# Reading the Gar1 interface through antibody substitutions

An aspartate in a loop of Gar1 stands out at this site, met by heavy-chain side chains through a salt bridge, hydrogen bonds and packing. The target is this H/ACA RNA-protein complex protein, from the TACK group of archaea, and the binder is an antibody Fv. Every complex here is a computed model, and every binding outcome a prediction rather than a measurement.

Target: MESKPRLGAALHVSSSSGNLILKAEGKIRIGDAVYDGDGAKVGTVFDIFGPVSTPFVSVKPRVNAPERYVGAPLFSSRGRG

Starting design: VH: EVQLLESGGGLVQPGGSLRLSCAASGFTFSYYGMSWVRQAPGKGLEWVSAIYPNAGNTYYADSVKGRFTISRDNSKNTLYLQMNSLRAEDTAVYYCAKDSPKNAYWGQGTLVTVSS VL: DIQMTQSPSSLSASVGDRVTITCRASQSINNELNWYQQKPGKAPKLLIYAADRLKSGVPSRFSGSGSGTDFTLTISSLQPEDFATYYCQQIDSKSRWTFGQGTKVEIK

Structure prediction before any mutation:
């Protein structure tokens, strides 16, 4: 089992932006590609906000119904984030 | 490889109840939404219900709302469909499906027959 | 609800023929459209995802095209194992997912 950098579990979709919101569990940078567990691209990191030690991440989706990822973990690019 | 095995189908009278199960393996079950899709004999595919990965959100076709309940137990890698107040038009093969844009996968189905 | 309309409902074709099946969505679904093949007594099998992406292991004679509301599945040279029923499925909706009514492909 080879790990991908886990960004965190998707908490909800922002009603104002339509972006997936998650709480960061690892290193992240704006612009990083975001994937589901099968390696399908879900979107890109759009913004990072909130507490410095446990920031929230806004992911701009490339799919029309990002709500389907709520409760699922999301991952950064293969290997290093 | 992904495996989905449905069970719990059978013959039931109108107004009766059945509980379907779907045992999942070959993937991390808790990461994916799951759906039930049914197919009446000789007919097309009809989506029935879906549940998000953490069981927080559930969705139903209008034809089953109030009668069917989808649920999941992520510790047992199992999806469920509780079917109450069954009608003849619920007669179908019921498929369990992994919701994935790139890797959707379906079980072989379990037959539910609603007949007096 | 997003309604999916498939055409034709059935067709007959010979081995080697080019077969085209269409699917129309009642409102734009961008590229959130899957194609499935189903043989009698078996579960549906994913062929095409995201309108035009071939699933791994599916023969290259299958292809998908389209976006928005109009989508096409093409079999470039029909083989005996391709006679089956084909379904499109939209997965865009925030509500429920819907299927086309199916297209039965029969070999002459």
């Amino acid at each position: 089992m080879e790990s991908k950098p886990r960004l965190g579990a998707a908490l909800h979709v922002s009603s104002s932006s339509g972006n997936l919101i998650l709480k960061a569990e690892g290193k992240i940078r704006i612009g990083d590609a975001v994937y589901d567990g099968d390696g399908a691209k879900v979107g890109t990191v759009f913004d990072i906000f909130g507490p410095v030690s446990t920031p929230f991440v806004s992911v701009k989706p490339r799919v029309n119904a990002p709500e389907r990822y709520v409760g699922a973990p999301l991952f950064s690019s293969r290997g290093r984030g | 490889e992904v495996q989905l095995l449905e069970s719990g189908g059978g013959l039931v009278q109108p107004g009766g109840s059945l509980r379907l199960s779907c045992a999942a393996s070959g993937f991390t079950f808790s990461y994916y939404g799951m759906s039930w899709v049914r197919q009446a004999p000789g007919k097309g595919l009809e989506w029935v219900s879906a549940i998000y990965p953490n069981a927080g959100n559930t969705y139903y076709a209008d034809s089953v709302k109030g009668r069917f309940t989808i649920s999941r137990d992520n510790s047992k890698n199992t999806l469920y469909l509780q079917m109450n107040s069954l009608r003849a038009e619920d007669t179908a093969v019921y498929y369990c499906a992994k919701d994935s844009p790139k890797n959707a996968y379906w079980g072989q189905g379990t037959l539910v027959t609603v007949s007096s | 609800d997003i309604q999916m309309t498939q055409s034709p409902s059935s067709l007959s074709a010979s081995v080697g023929d080019r077969v085209t099946i269409t699917c129309r969505a009642s409102q734009s679904i961008n590229n959130e459209l899957n194609w499935y093949q189903q043989k009698p007594g078996k579960a549906p099998k994913l062929l095409i995802y995201a309108a035009d992406r071939l699933k791994s292991g599916v023969p290259s004679r299958f292809s998908g095209s389209g976006s928005g509301t109009d989508f096409t599945l093409t079999i470039s040279s029909l083989q005996p194992e391709d006679f089956a029923t084909y379904y499109c499925q939209q997965i865009d909706s925030k509500s429920r997912w819907t299927f086309g009514q199916g297209t039965k492909v029969e070999i002459k």

Numbering runs sequentially along each chain. H: and L: mark the antibody's heavy and light chains, while target residues, such as that aspartate, Asp38, have no prefix. Each round is compared with the current lead, initially the starting design.

## Light-chain CDR1

Round 1: What does L:Asn31Asp do, at a position with no steady target contact?

Prediction: The variant binds more tightly in the model and becomes the current lead. L:Asp31 forms a salt bridge with Arg62, which probably outweighs the packing lost elsewhere, on Gly71 and Arg68.

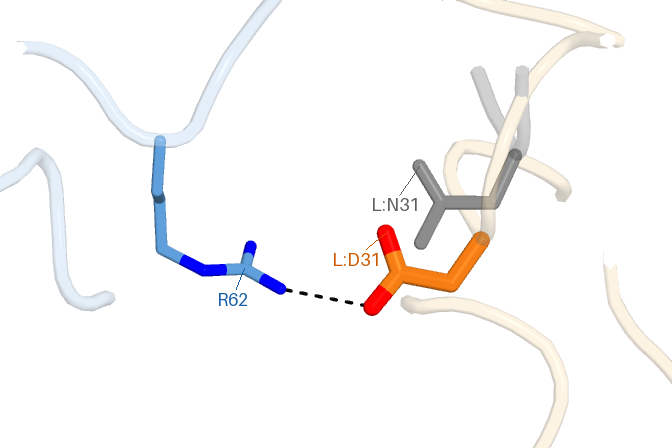
L:Asn31Asp near Arg62, with the old side chain gray, the new one orange and target residues blue. Here and below, any dashes link polar atoms that lie close in one sampled model; the description keeps to bonds found in a majority of the models.

Round 2: L:Glu32 packs on Val63 and hydrogen-bonds to the Asn64 backbone. How does L:Glu32Asp fare?

Prediction: It is a poorer predicted binder and is dropped. Aspartate only grazes Asn64. The charge is unchanged, so the loss of one methylene's reach is the likely cause.

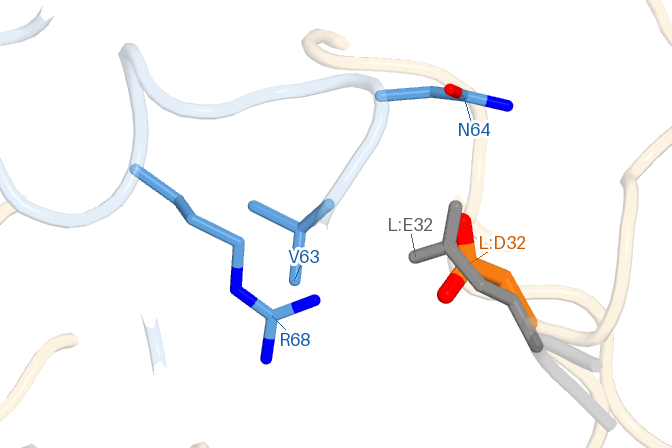
L:Glu32Asp with Val63, Asn64 and Arg68.

## Heavy-chain CDR2 and CDR3

Round 3: H:Pro53 brushes Arg68, Val70 and Gly71, and H:Lys98 forms a salt bridge with Asp38. What follows from H:Pro53Met + H:Lys98Asn?

Prediction: Binding is far less likely, by the model, and the lead stands. No reliable pose emerges. Removing the charge that pairs with Asp38 could be responsible, as could replacing a rigid proline with a long, flexible side chain.

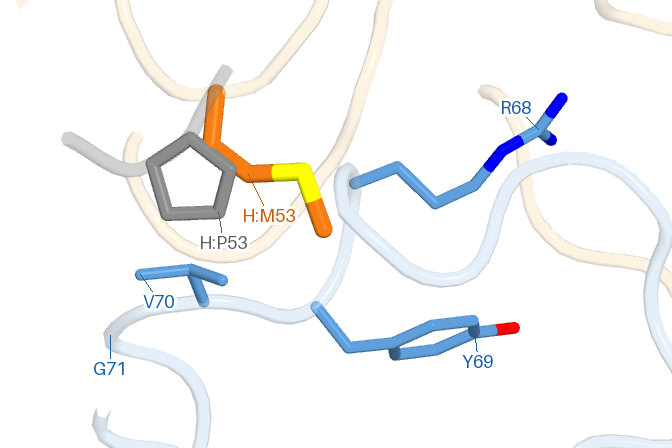
H:Pro53Met with Arg68, Tyr69, Val70 and Gly71.

Round 4: What about H:Tyr52Glu + H:Pro53Phe, replacing a tyrosine that rests against Glu67 and Arg68 along with that same proline?

Prediction: This pair is predicted to bind much more weakly and is discarded. Again the model cannot place the antibody with confidence. Glutamate might repel Glu67, or phenylalanine might be too bulky, but the two effects cannot be separated.

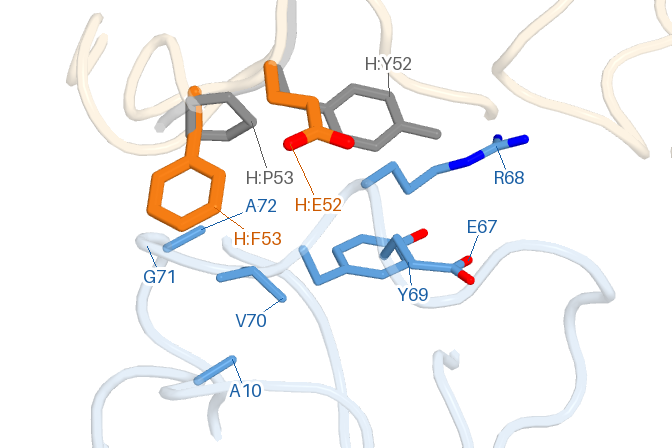
H:Tyr52Glu + H:Pro53Phe laid onto the earlier design's pose, near Glu67, Arg68, Val70 and Gly71.

## Around Asn64 and beyond

Round 5: H:Ser30 skims Gly71, while L:Asp92 packs against Asn64 and hydrogen-bonds to it. What is the effect of H:Ser30Asn + L:Asp92Glu?

Prediction: The result is a far poorer predicted binder, so neither substitution stays. Both new residues make the same contacts as the old ones, which leaves the drop unexplained.

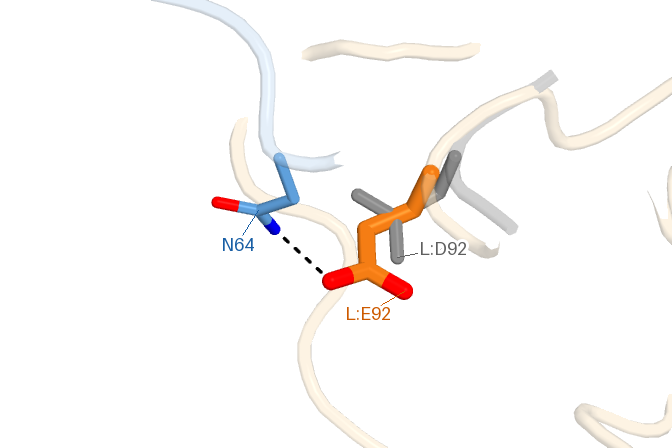
L:Asp92Glu beside Asn64.

Round 6: H:Pro101 lies against Ala40, and L:Asp92 engages Asn64. How does H:Pro101Leu + L:Asp92Asn compare?

Prediction: The model rates it more likely to bind, and both substitutions join the lead. H:Leu101 reaches Val63 as well as Ala40, plausibly burying more nonpolar surface. L:Asn92 keeps the Asn64 contacts and adds a hydrogen bond from its own backbone. Either or both could supply the gain.

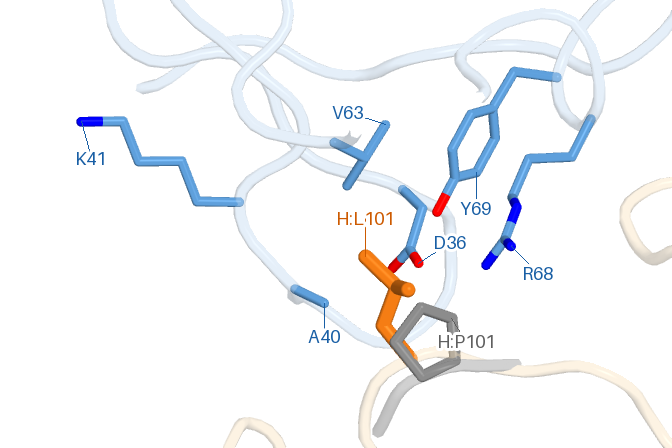
H:Pro101Leu among Asp36, Ala40, Val63 and Tyr69.

Round 7: What happens with L:Glu32Gln, which puts an amide in place of the acid contacting Val63 and the Asn64 backbone?

Prediction: Weaker binding is predicted, and glutamate stays. Glutamine only brushes Arg62 and Val63, and the backbone hydrogen bond from L:Asn92 to Asn64 disappears too. Length alone seems insufficient, perhaps because a carboxylate is the stronger hydrogen-bond acceptor.

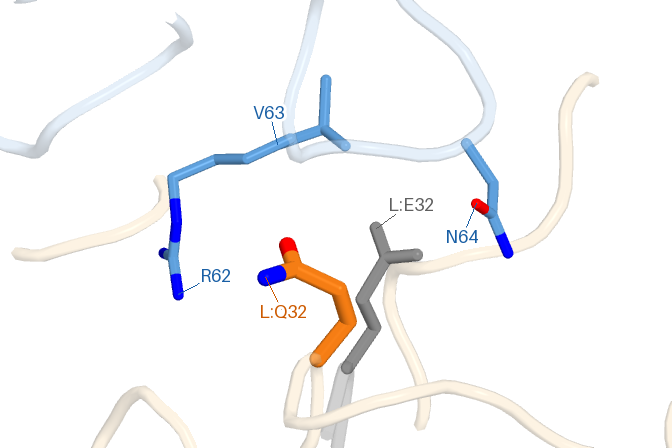
L:Glu32Gln with Arg62, Val63 and Asn64.

Round 8: H:Pro53 now rests on Ala72, and L:Asn92 holds Asn64 by packing and hydrogen bonding. Where does H:Pro53Val + L:Asn92Ser land?

Prediction: Predicted binding is about the same, and the lead is retained. Valine packs on Gly71 and Ala72. Serine keeps only hydrogen bonding to Asn64, but L:Asn30 and L:Glu32 gain contacts with that residue and may compensate.

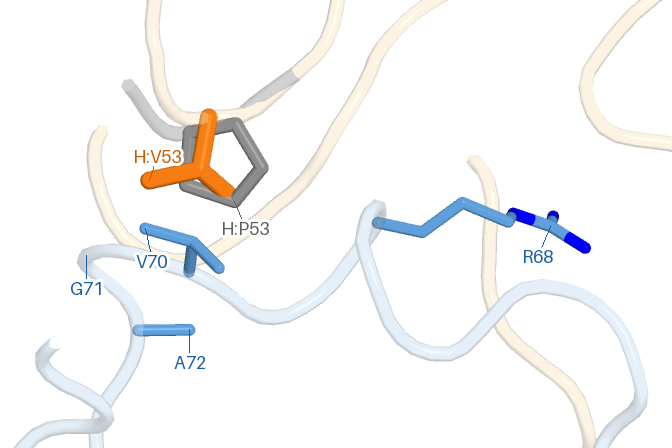
H:Pro53Val with Arg68, Val70, Gly71 and Ala72.

Round 9: L:Glu32 still contacts Val63 and the Asn64 backbone. What does L:Glu32Asp do in the current lead?

Prediction: It is again less likely to bind, by the model, and is set aside. Aspartate hardly reaches Asn64, and the L:Ile91 backbone loses a hydrogen bond to Arg68. The repeat supports reach as the explanation.

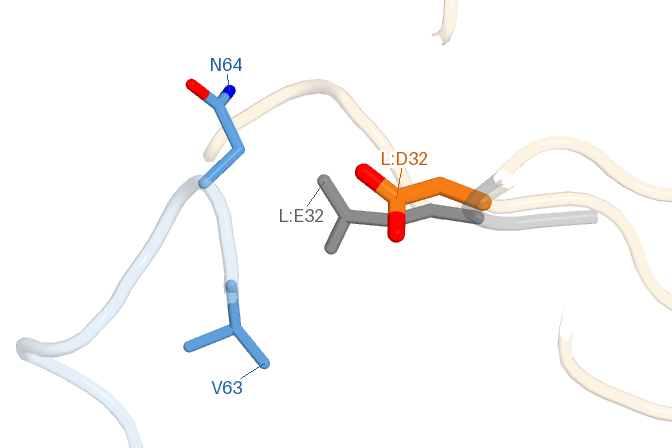
L:Glu32Asp with Val63 and Asn64.

Round 10: And L:Glu32Ala, at that same contact with Val63 and Asn64?

Prediction: Alanine gives a much poorer predicted binder and is not kept. It packs on Asn64 but has no side-chain hydrogen bond to offer, and the backbone bonds from L:Ile91 to Arg68 and L:Asn92 to Asn64 both vanish. Glutamate may help hold this whole patch in position.

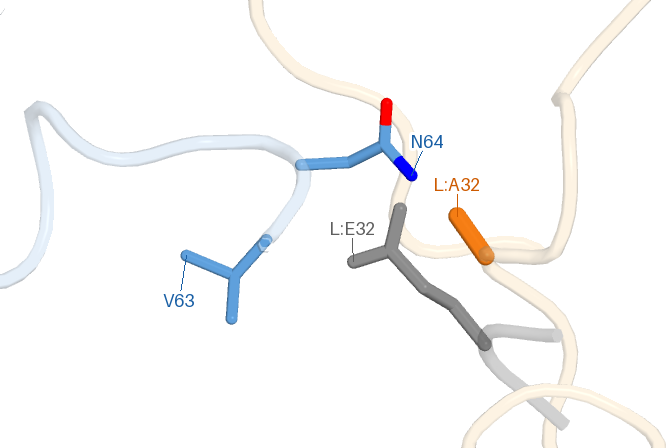
L:Glu32Ala with Val63 and Asn64.

## The Glu67 and Arg68 surface

Round 11: H:Ser35 has no steady target contact, and H:Tyr52 packs on Glu67 and Arg68. What comes of H:Ser35Asp + H:Tyr52Ile?

Prediction: The pair is predicted to bind more tightly and is carried forward. H:Ile52 packs on Arg68 alone, while H:Asp35 still makes no steady contact. H:Pro53 and H:Asn54 settle back onto Gly71, and L:Trp97 onto Arg68. In exchange, H:Tyr32 loses its bond to the Asp38 backbone, L:Ile91 its bond to Arg68, and L:Lys94 its packing on Glu67. The smaller isoleucine may let the loop sit closer, or the added acid may favor Arg68 from a distance; neither is tested alone.

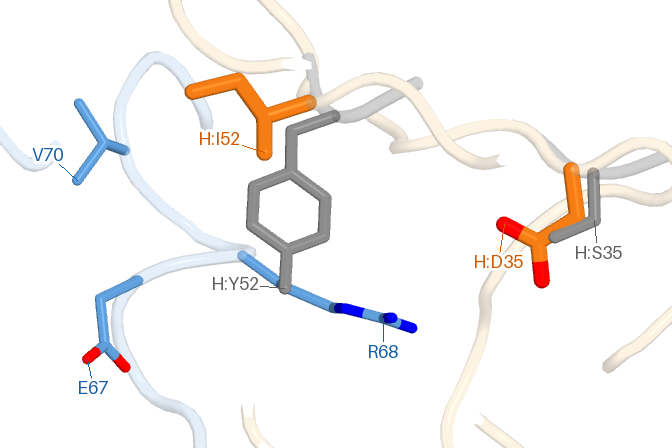
H:Ser35Asp + H:Tyr52Ile with Glu67, Arg68 and Val70.

Round 12: H:Asn103 packs against Asp38. L:Lys94 forms a salt bridge with Glu67, touches Ala65 and hydrogen-bonds to the Asn64 backbone. How does H:Asn103Tyr + L:Lys94Leu perform?

Prediction: By the model, it is far less likely to bind, and the lead holds. Tyrosine still packs on Asp38. Leucine lies against Glu67 and Arg68 but loses lysine's polar bonds, a plausible cost, though tyrosine may contribute. H:Lys102 leaves Gly39, and a new salt bridge from H:Asp99 to Arg68 does not rescue the variant.

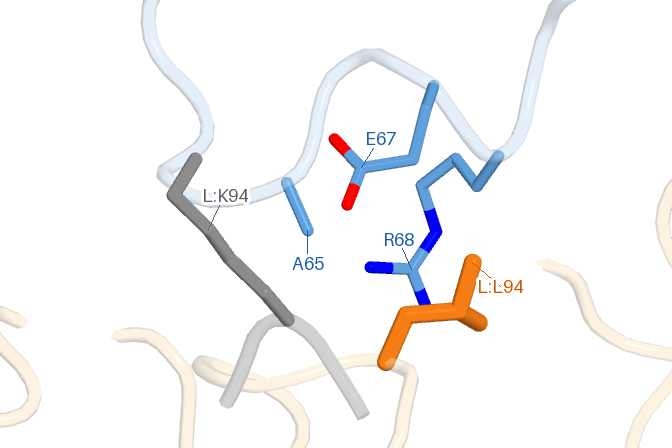
L:Lys94Leu with Ala65, Glu67 and Arg68, the old binder laid onto the new pose.

## Heavy-chain packing contacts

Round 13: H:Asn54 rests on Gly71, and H:Leu101 on Ala40 and Val63. What does H:Asn54Ile + H:Leu101Phe bring?

Prediction: Much weaker binding is predicted, so both are dropped. Isoleucine keeps the Gly71 contact, while phenylalanine retains Val63 and trades Ala40 for Tyr69. H:Lys102 leaves Gly39, although H:Asp35 and H:Asp99 both gain salt bridges to Arg68. The larger ring may shift the loop, but isoleucine could also be responsible.

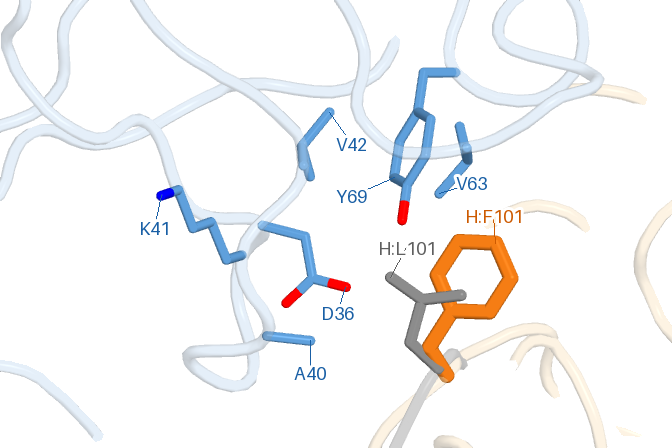
H:Leu101Phe among Asp36, Ala40, Val63 and Tyr69.

Round 14: H:Pro53 packs on Gly71 and Ala72. What is the outcome of H:Pro53Gly?

Prediction: This is a far poorer predicted binder, and proline remains. Glycine only skims Glu67 and Val70. A new backbone hydrogen bond between H:Asn54 and Val70 and a salt bridge from H:Asp99 to Arg68 do not make up the loss. Since valine is tolerated in round 8, albeit alongside another substitution, missing packing and added flexibility are likelier causes than a strict need for proline.

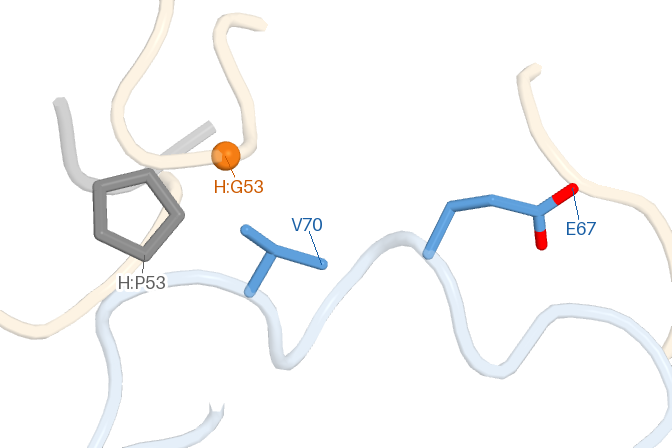
H:Pro53Gly with Glu67 and Val70, the old binder laid onto the new pose.

Round 15: H:Tyr31 lies against Pro73. How does H:Tyr31Leu turn out?

Prediction: The variant is predicted to bind far more weakly and is not adopted. Leucine still touches Pro73, but H:Asn54 loses Gly71 and H:Lys102 loses Gly39. Aromatic rings stack well on proline, so tyrosine may steady the heavy chain in a way leucine cannot.

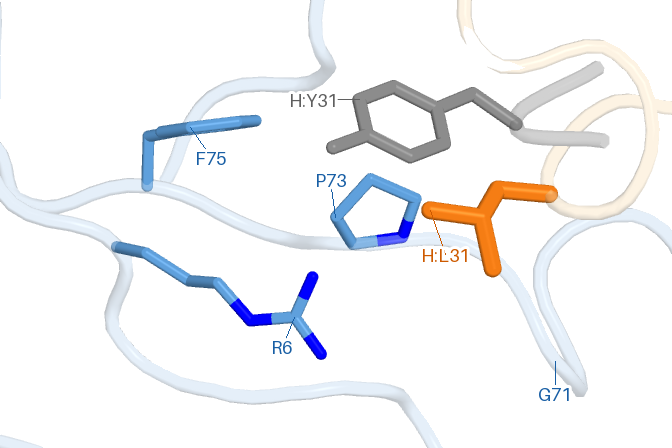
H:Tyr31Leu with Arg6, Gly71, Pro73 and Phe75.

## The resulting design

The best design is the lead from round 11, carrying H:Ser35Asp + H:Tyr52Ile + H:Pro101Leu + L:Asn31Asp + L:Asp92Asn. It is a far better predicted binder than the start, with a confidently modeled interface.

Final design: VH: EVQLLESGGGLVQPGGSLRLSCAASGFTFSYYGMDWVRQAPGKGLEWVSAIIPNAGNTYYADSVKGRFTISRDNSKNTLYLQMNSLRAEDTAVYYCAKDSLKNAYWGQGTLVTVSS VL: DIQMTQSPSSLSASVGDRVTITCRASQSINDELNWYQQKPGKAPKLLIYAADRLKSGVPSRFSGSGSGTDFTLTISSLQPEDFATYYCQQINSKSRWTFGQGTKVEIK

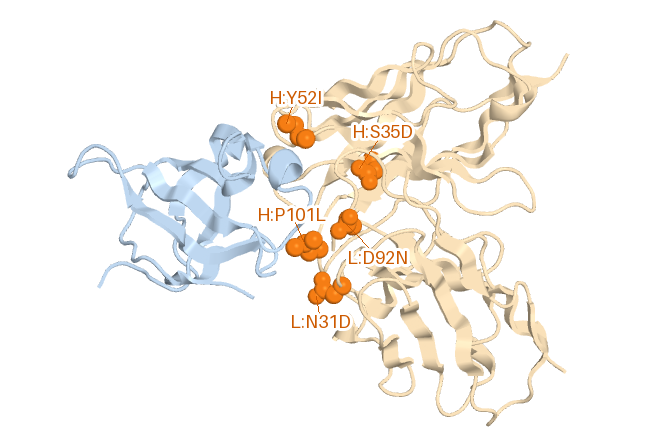
The whole final complex, with the target pale blue, the binder pale orange and side chains that differ from the start as orange spheres.

## What Gar1 wants from a binder

The predictions favor an acid at L:31 to pair with Arg62, and glutamate at L:32 to reach Val63 and the Asn64 backbone. They also favor tyrosine at H:31 against Pro73, and a compact nonpolar residue at H:53, proline or possibly valine, against Gly71 and Ala72.

Other preferences rest on paired substitutions and are less certain: leucine at H:101 across Ala40 and Val63, isoleucine at H:52 against Arg68 together with aspartate at H:35, and a small polar residue at L:92 for Asn64. The best model also keeps lysines at H:98 and L:94 opposite Asp38 and Glu67, with H:Tyr32 and H:Ser100 hydrogen-bonding to Asp38.

The predictions argue against shortening or neutralizing L:Glu32, glycine at H:53 and leucine at H:31. More tentatively, they disfavor removing either lysine or placing bulkier residues at H:53 and H:101. Extra salt bridges to Arg68 appear in several much poorer predicted binders, so a new contact alone is no sign of improvement.